# Substitutions in a nanobody designed against a Pseudomonas HPt domain

The target is a Pseudomonas protein containing an HPt (histidine phosphotransfer) domain. The site is largely helical, spanning target residues between Asp6 and Leu24 and a second stretch from Gly60 to Leu68. All structures and changes in binding come from a computational model; none was measured experimentally.

Target sequence: MDAHVDKAVIAGLKDFMGDQYPVLLDAYLVDSDQRIALAEQAIAEHDMAALSLAIHSFKGSCGNIGALELARLCLELELAVDQQSQPMIDAVFTQIKTELAAVKSIFLLEIQASST

Starting nanobody (VHH): QVQLQESGGGLVQPGGSLRLSCAASGSIPSRNLMGWYRQTPGNQRELVATINSNGTPFYADSLKGRFTISRENAENTVYLQMNSLKPEDTAIYYCKYMPRTFGEPNPQYWGQGTQVTVSS

Computed backbone of the complex, before any changes:
Amino acid sequence: MDAHVDKAVIAGLKDFMGDQYPVLLDAYLVDSDQRIALAEQAIAEHDMAALSLAIHSFKGSCGNIGALELARLCLELELAVDQQSQPMIDAVFTQIKTELAAVKSIFLLEIQASST
Amino acid sequence: QVQLQESGGGLVQPGGSLRLSCAASGSIPSRNLMGWYRQTPGNQRELVATINSNGTPFYADSLKGRFTISRENAENTVYLQMNSLKPEDTAIYYCKYMPRTFGEPNPQYWGQGTQVTVSS
């Protein structure tokens, strides 16, 4: 958890949202899939403006939920777009997908624990 | 320290509308979460809606689109627009605030509550 998600942010959200906390986590996971799909399409079409918009929005969502490494990687992808480096874009986007898988695993466990 | 000032509650007939507001003052970090809870006597408080400082809202499923949360450009005042009010909406409505500071505990603050009564 600590390497992927900020404990203080998650504890605060759990207390703040009460019984809606697992619903919030699920909504984040659904939105994440949509943002990744938009980013994949933008990369395939070489649409850097669309990529920047998708990743900027996703970075905000990651920050709001406490997914700090994911937010950091989103910032790195924005910088790679600014540098117009396709190899860096591809490499950082791969890291984003890998980190999201780790965050999903953590949040699915959190959703199950909150249901008990 | 954060202070919350609620207003806009009152008595309204079924089908009517009210707009609640909550102004947060004090040391307000740029990243924060604000929202509304409501409570009837003998029941747990239930979440109505939240809104992040970037304007992203979240609504509890039970409200079905009759309520809209928003925040002003200053981002320290949150509003709850309540339309098509029903007697079941009668409750004390509480503003809630939490900063979103990484790596540190994020203390939560409650308003004093404002009464909404829907009655003929």

Residues are numbered sequentially along each chain, without an antibody numbering scheme. Substitutions are always in the nanobody, and each variant is compared with the parent, the best design up to that point.

## K96F

Lys96 in CDR3 lies against target Phe16. The predicted effect of phenylalanine here is strongly negative, and no reliable binding pose emerges. A rigid ring may not fit where the flexible lysine chain does. The starting design remains the parent.

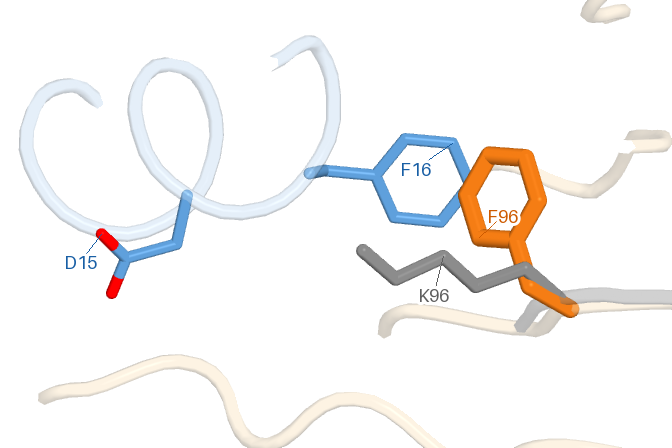
K96F overlaid on the parent's pose near target Asp15 and Phe16, with the old side chain gray, the new one orange and target residues blue. Here and below, any dashes link polar atoms that lie close in one sampled model; some don't hold up in repeat predictions, and the text doesn't count them.

## N106L

Asn106, also in CDR3, only grazes target Ala8 and Val9. The leucine variant ranks far worse and is dropped. The model cannot place it confidently on the target, a failure that such marginal contacts do not explain.

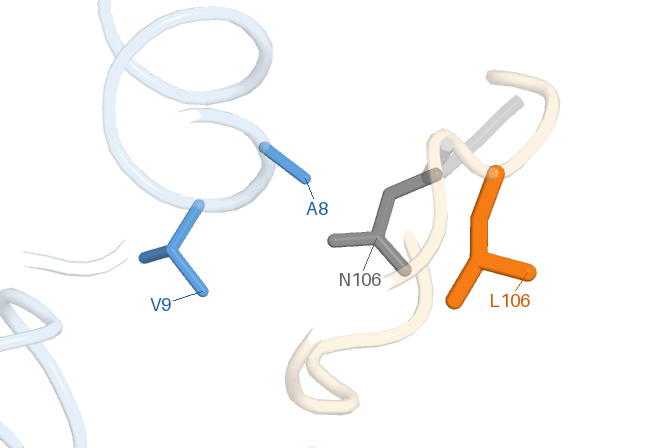
N106L beside target Ala8 and Val9.

## F102Y

Phe102 in CDR3 rests against target Asp6, Val9 and Leu68. Tyrosine outperforms it in silico, and F102Y is carried forward. The ring stays on Val9 and Leu68, gives up the Asp6 contact and gains a hydrogen bond to the backbone of target Gly63. Nanobody Ala60 also meets target Gln20. The added hydroxyl probably anchors a ring already suited to this nonpolar patch.

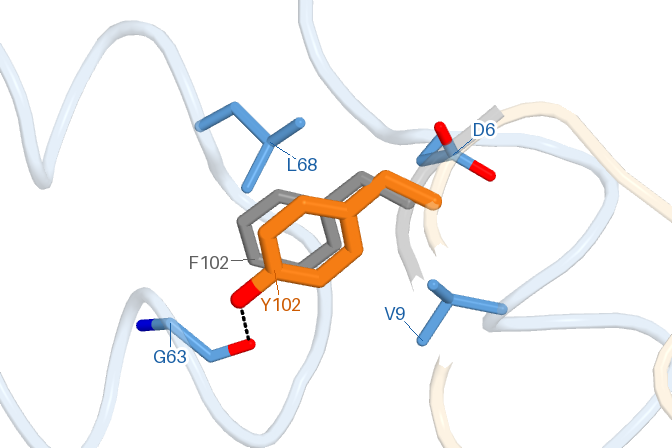
F102Y with target Asp6, Val9, Gly63 and Leu68.

## M34F

Met34 in CDR1 makes only glancing contact with target Phe16. Phenylalanine is inferior by the score and is not kept. It comes no more into play at Phe16, while the bond from nanobody Asn54 to target Asn64 and the Ala60 contact disappear. This position usually faces the nanobody core, so extra bulk may shift neighbouring loops.

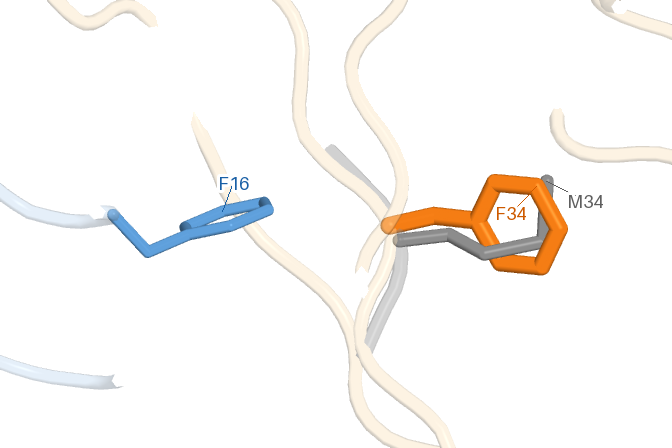
M34F near target Phe16.

## N106L in the F102Y background

In this parent, Asn106 just brushes target Ala8. The leucine variant is again expected to be a much weaker binder, with no dependable pose, and is discarded. Asparagine may help shape CDR3, although the target contacts offer no explanation.

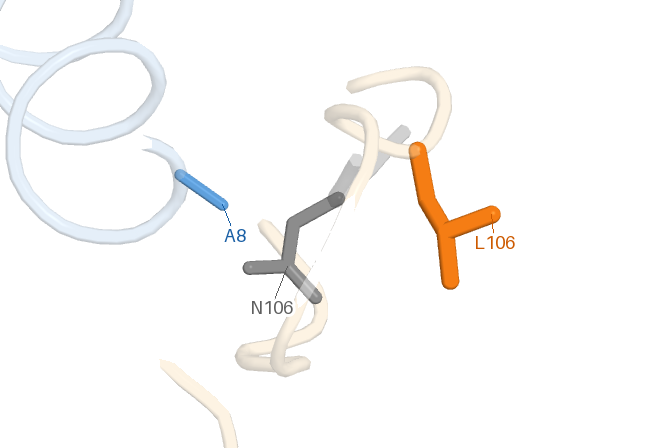
N106L beside target Ala8.

## Y102W

Tyr102 covers target Val9 and Leu68 and hydrogen-bonds to the Gly63 backbone. The tryptophan variant ranks worse, so tyrosine stays. The indole retains these interactions and adds packing against target Gly63 and Ala71. More contact is thus no guarantee of improvement; the larger ring may sit less comfortably.

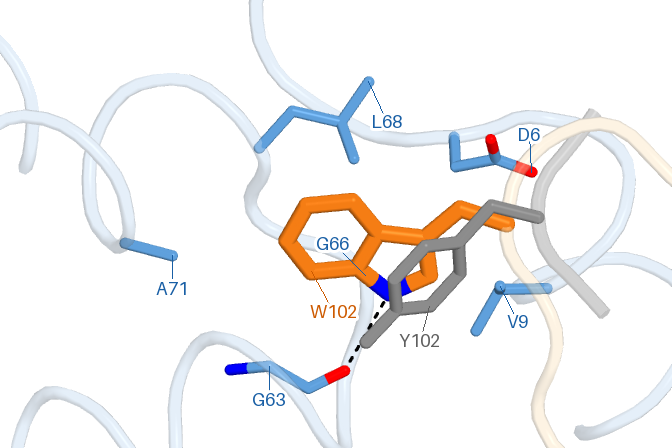
Y102W with target Asp6, Val9, Gly63, Gly66, Leu68 and Ala71.

## T50I

Thr50 in CDR2 sits against target Phe16 and Met17. Isoleucine underperforms by a wide margin in silico and is rejected. No convincing complex is obtained. Although the neighbours are hydrophobic, the space may be too tight for a larger side chain, or the threonine hydroxyl may have a structural role.

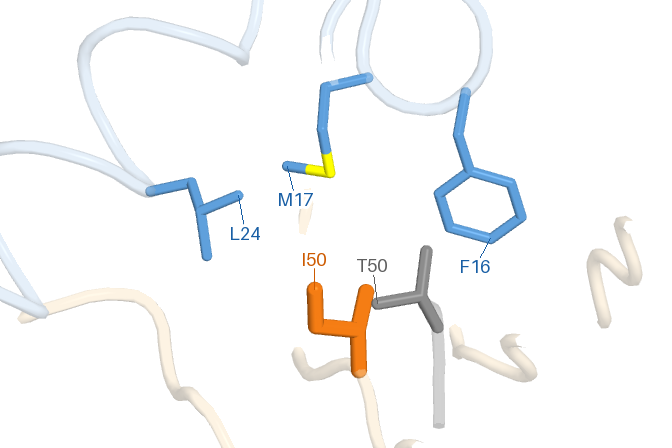
T50I with target Phe16, Met17 and Leu24.

## F58L

Phe58 in CDR2 spans target Met17, Gln20, Val23 and Leu24. With leucine, the predicted effect is strongly negative, and the parent is unchanged. The binding pose becomes uncertain, perhaps because a smaller side chain cannot cover this stretch of helix as the flat ring does.

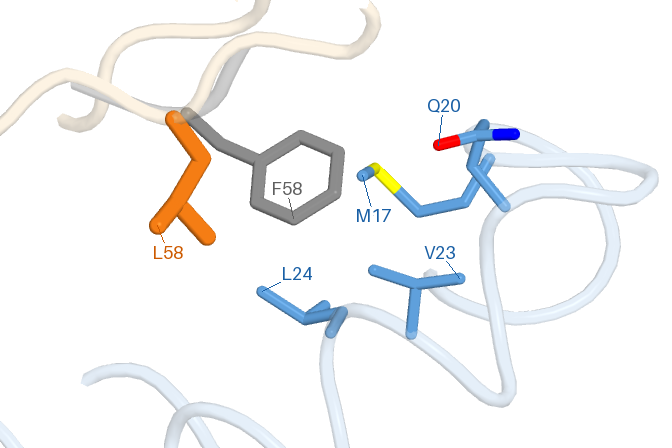
F58L overlaid on the parent's pose, with target Met17, Gln20, Val23 and Leu24.

## F58I

Isoleucine replaces the same Phe58 ring on target Met17, Gln20, Val23 and Leu24. This variant also ranks far worse and is set aside. It too lacks a reliable pose, suggesting that hydrophobicity alone cannot replace the ring's size and shape.

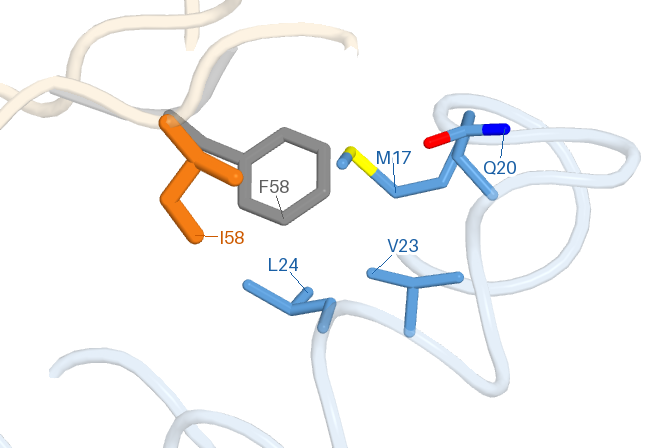
F58I overlaid on the parent's pose, with target Met17, Gln20, Val23 and Leu24.

## N54D

Asn54 in CDR2 hydrogen-bonds to target Asn64. The aspartate variant is superior by the score, making F102Y+N54D the parent. The bond to Asn64 persists, while nanobody Ala60 leaves target Gln20. A carboxylate may be a better acceptor for the Asn64 amide, though no new contact accounts for the gain.

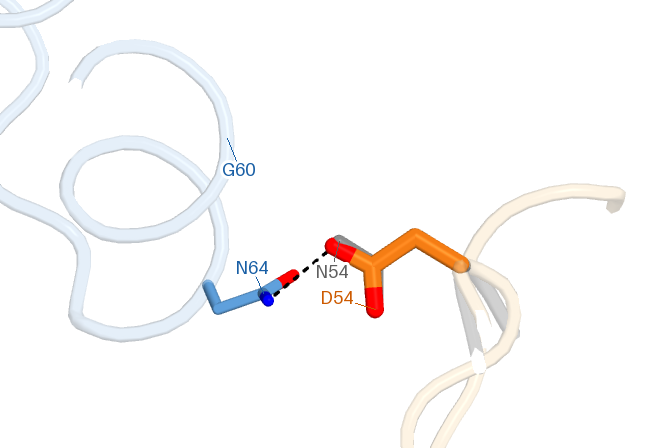
N54D near target Gly60 and Asn64.

## R100I

Arg100 in CDR3 lies along target Asn64 and hydrogen-bonds to its backbone. The isoleucine variant is expected to be a stronger binder, and the parent becomes F102Y+N54D+R100I. Ile100 gives up the bond but still touches Asn64 and now reaches target Val9. Nanobody Arg31 gains a hydrogen bond to the target Gly60 backbone and contact with Gly63, and Tyr102 returns to Asp6. A compact nonpolar side chain probably suits Val9 and leaves room for its neighbours to settle.

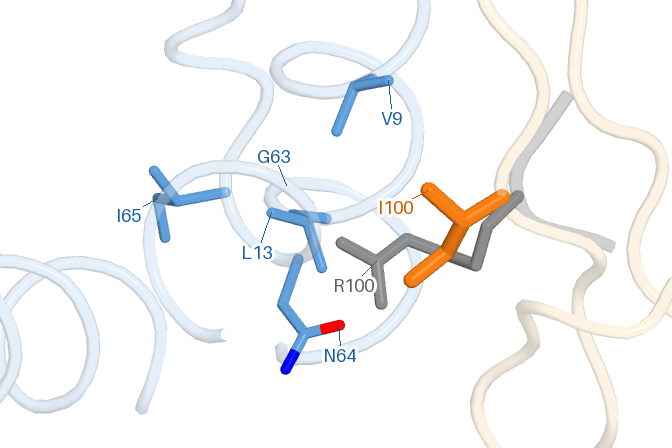
R100I with target Val9, Leu13, Gly63, Asn64 and Ile65.

## L33P

Leu33 in CDR1 contacts the target Phe16 ring. Proline is markedly inferior by the score and is not retained. The model finds no trustworthy pose. Proline shortens the side chain and removes a backbone hydrogen-bond donor, which may disturb both the packing and the local strand.

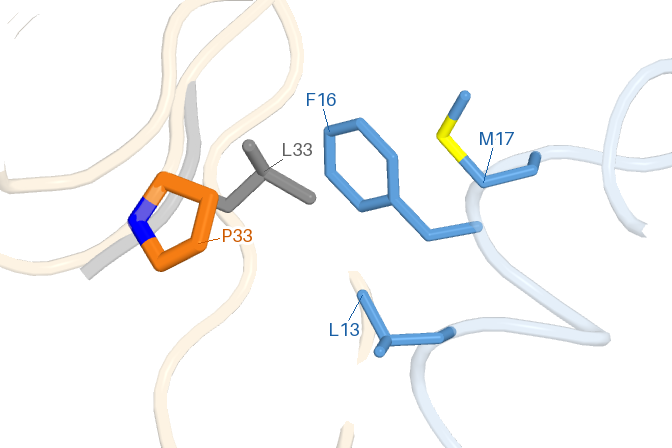
L33P overlaid on the parent's pose, with target Leu13, Phe16 and Met17.

## N52W

Asn52 in CDR2 abuts target Asn64. The tryptophan variant ranks about level with the parent and is not adopted. The indole keeps that contact and extends to target Leu13 and Leu24. There appears to be room for it, but the added hydrophobic contact brings no net predicted benefit.

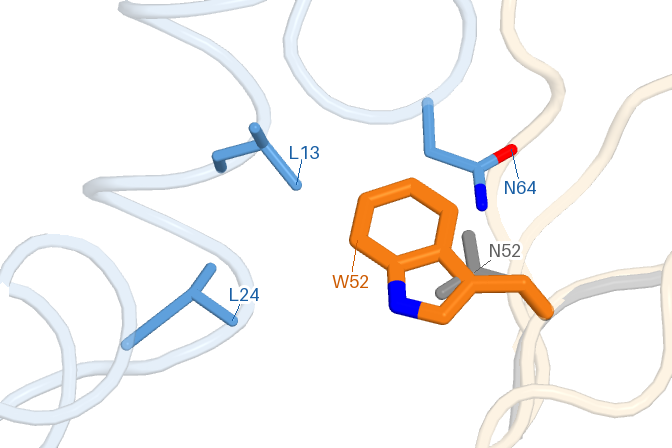
N52W with target Leu13, Leu24 and Asn64.

## Q108A

Gln108 in CDR3 hydrogen-bonds to the target Gly12 backbone and rests on Asp15 and Phe16. The predicted effect of alanine is neutral, so glutamine stays. Ala108 loses the bond and scarcely reaches Asp15 or Phe16, while nanobody Lys96 gains a bond to the Phe16 backbone. That bond may compensate, or the glutamine may contribute little.

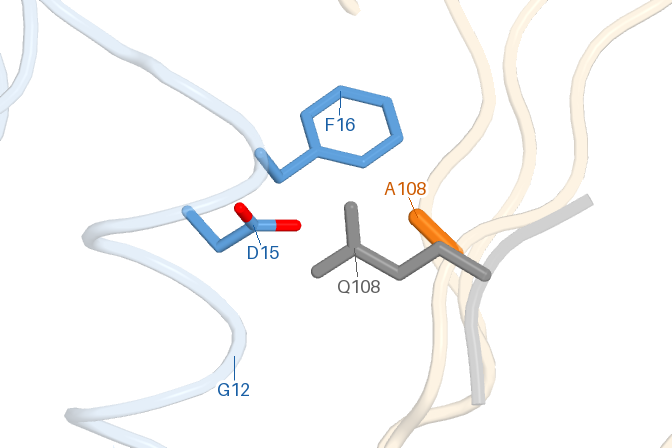
Q108A with target Gly12, Asp15 and Phe16.

## K96V

Lys96 still lies against target Phe16 in this parent. Valine performs comparably in silico and is not carried forward. It preserves the Phe16 contact, although the bond from nanobody Gln108 to target Gly12 is lost. The charge therefore seems dispensable, and the failure of phenylalanine, in an earlier parent, more likely reflects bulk.

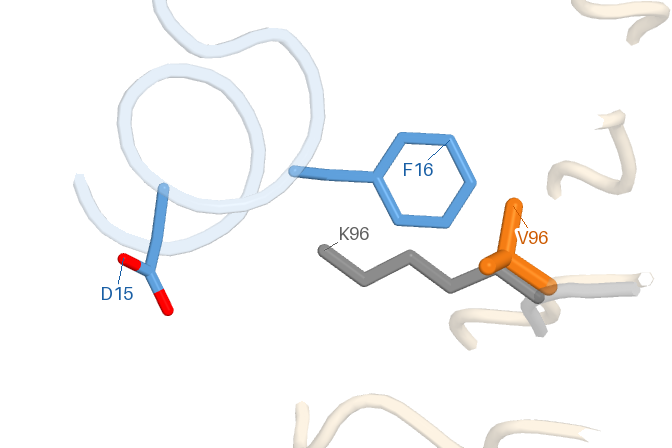
K96V near target Asp15 and Phe16.

## G103R

Gly103 in CDR3 hydrogen-bonds through its backbone to target Asp6. Arginine is equivalent by the score, leaving the parent in place. The same bond forms, with no added salt bridge to Asp6. A main-chain interaction plausibly explains the indifference to this side chain.

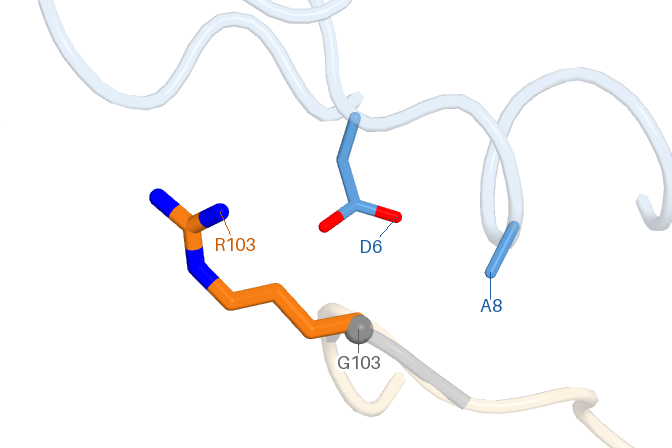
G103R near target Asp6 and Ala8.

## F58L in the F102Y+N54D+R100I background

Phe58 again covers target Met17, Gln20, Val23 and Leu24. The leucine variant ranks worse, though less severely than before, and is dropped. This time a pose is obtained, in which Leu58 keeps Met17, Val23 and Leu24 but misses Gln20. Framework Leu47 loses target Met17, and nanobody Arg31 gains packing on target Asn64. The intervening substitutions may cushion the loss of the ring's coverage.

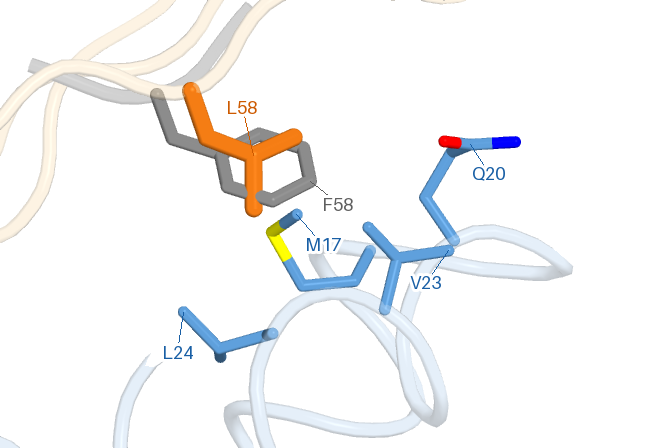
F58L with target Met17, Gln20, Val23 and Leu24.

## L33F

Phenylalanine replaces Leu33, the CDR1 neighbour of target Phe16. It underperforms in silico and is not kept. The ring touches target Leu13 and Asn64 as well as Phe16, and nanobody Asn106 and Gln108 gain bonds to the backbones of target Ala8 and Phe16, respectively. However, Leu47 loses target Met17, suggesting that the bulkier residue shifts the fit unfavorably.

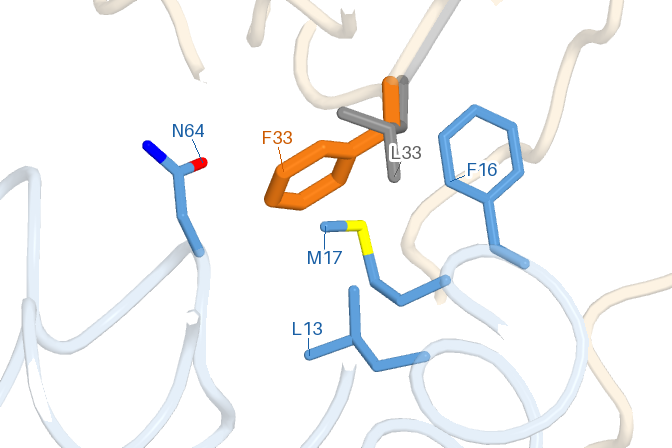
L33F with target Leu13, Phe16, Met17 and Asn64.

## L33D

Aspartate takes the place of Leu33 against target Phe16. The variant is expected to be a far weaker binder and is rejected. Asp33 still touches Phe16, but nanobody Ile100 loses target Val9. Burying a carboxylate beside a nonpolar ring is probably costly.

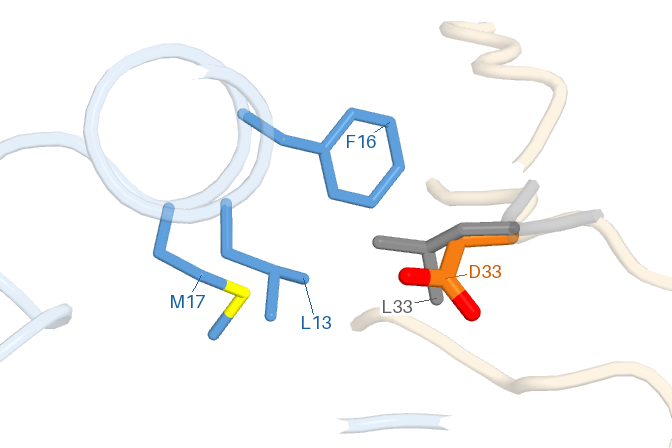
L33D with target Leu13, Phe16 and Met17.

## Resulting design

The best design overall is F102Y+N54D+R100I. It ranks far better than the starting nanobody, and its interface is predicted with confidence.

Final sequence: QVQLQESGGGLVQPGGSLRLSCAASGSIPSRNLMGWYRQTPGNQRELVATINSDGTPFYADSLKGRFTISRENAENTVYLQMNSLKPEDTAIYYCKYMPITYGEPNPQYWGQGTQVTVSS

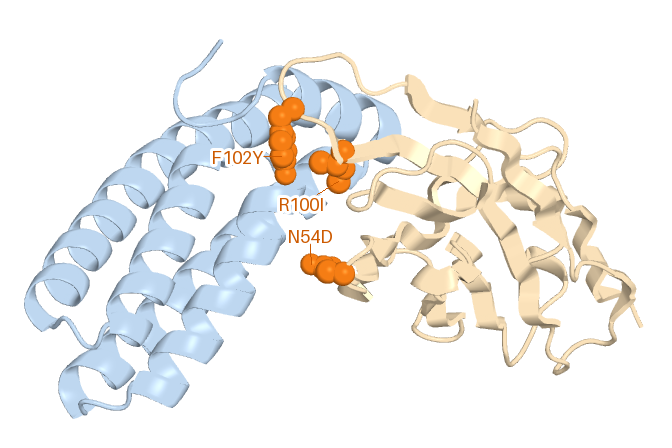
The final complex, with the target pale blue, the nanobody pale orange and the substituted side chains as orange spheres.

## What the predictions favor against this target

The predictions favor a close, mostly nonpolar fit around target Phe16 and Met17. Nanobody Leu33, Leu47, Thr50, Lys96 and Met98 supply it, and Tyr37 hydrogen-bonds to the Phe16 backbone. Leucine is the best residue tested at 33, and threonine is preferred to isoleucine at 50. Position 58 needs its aromatic ring to cover the target from Met17 to Leu24.

Near target Val9, Leu68 and Gly63, the preferred residues are a compact hydrophobe at nanobody position 100 and tyrosine at 102, which combines packing with a hydrogen bond to the target backbone. Target Asn64 is well served by Asp54, with Arg31 also bonding to it in the final model. Positions 52, 103 and 108 tolerate the substitutions tested, as 96 does valine, without predicted gain.

The changes to avoid are extra bulk at 33, 34, 50 and 96, proline or an acidic residue at 33, leucine or isoleucine at 58, tryptophan at 102, and leucine at 106. Added contacts alone do not reliably improve a design's predicted binding.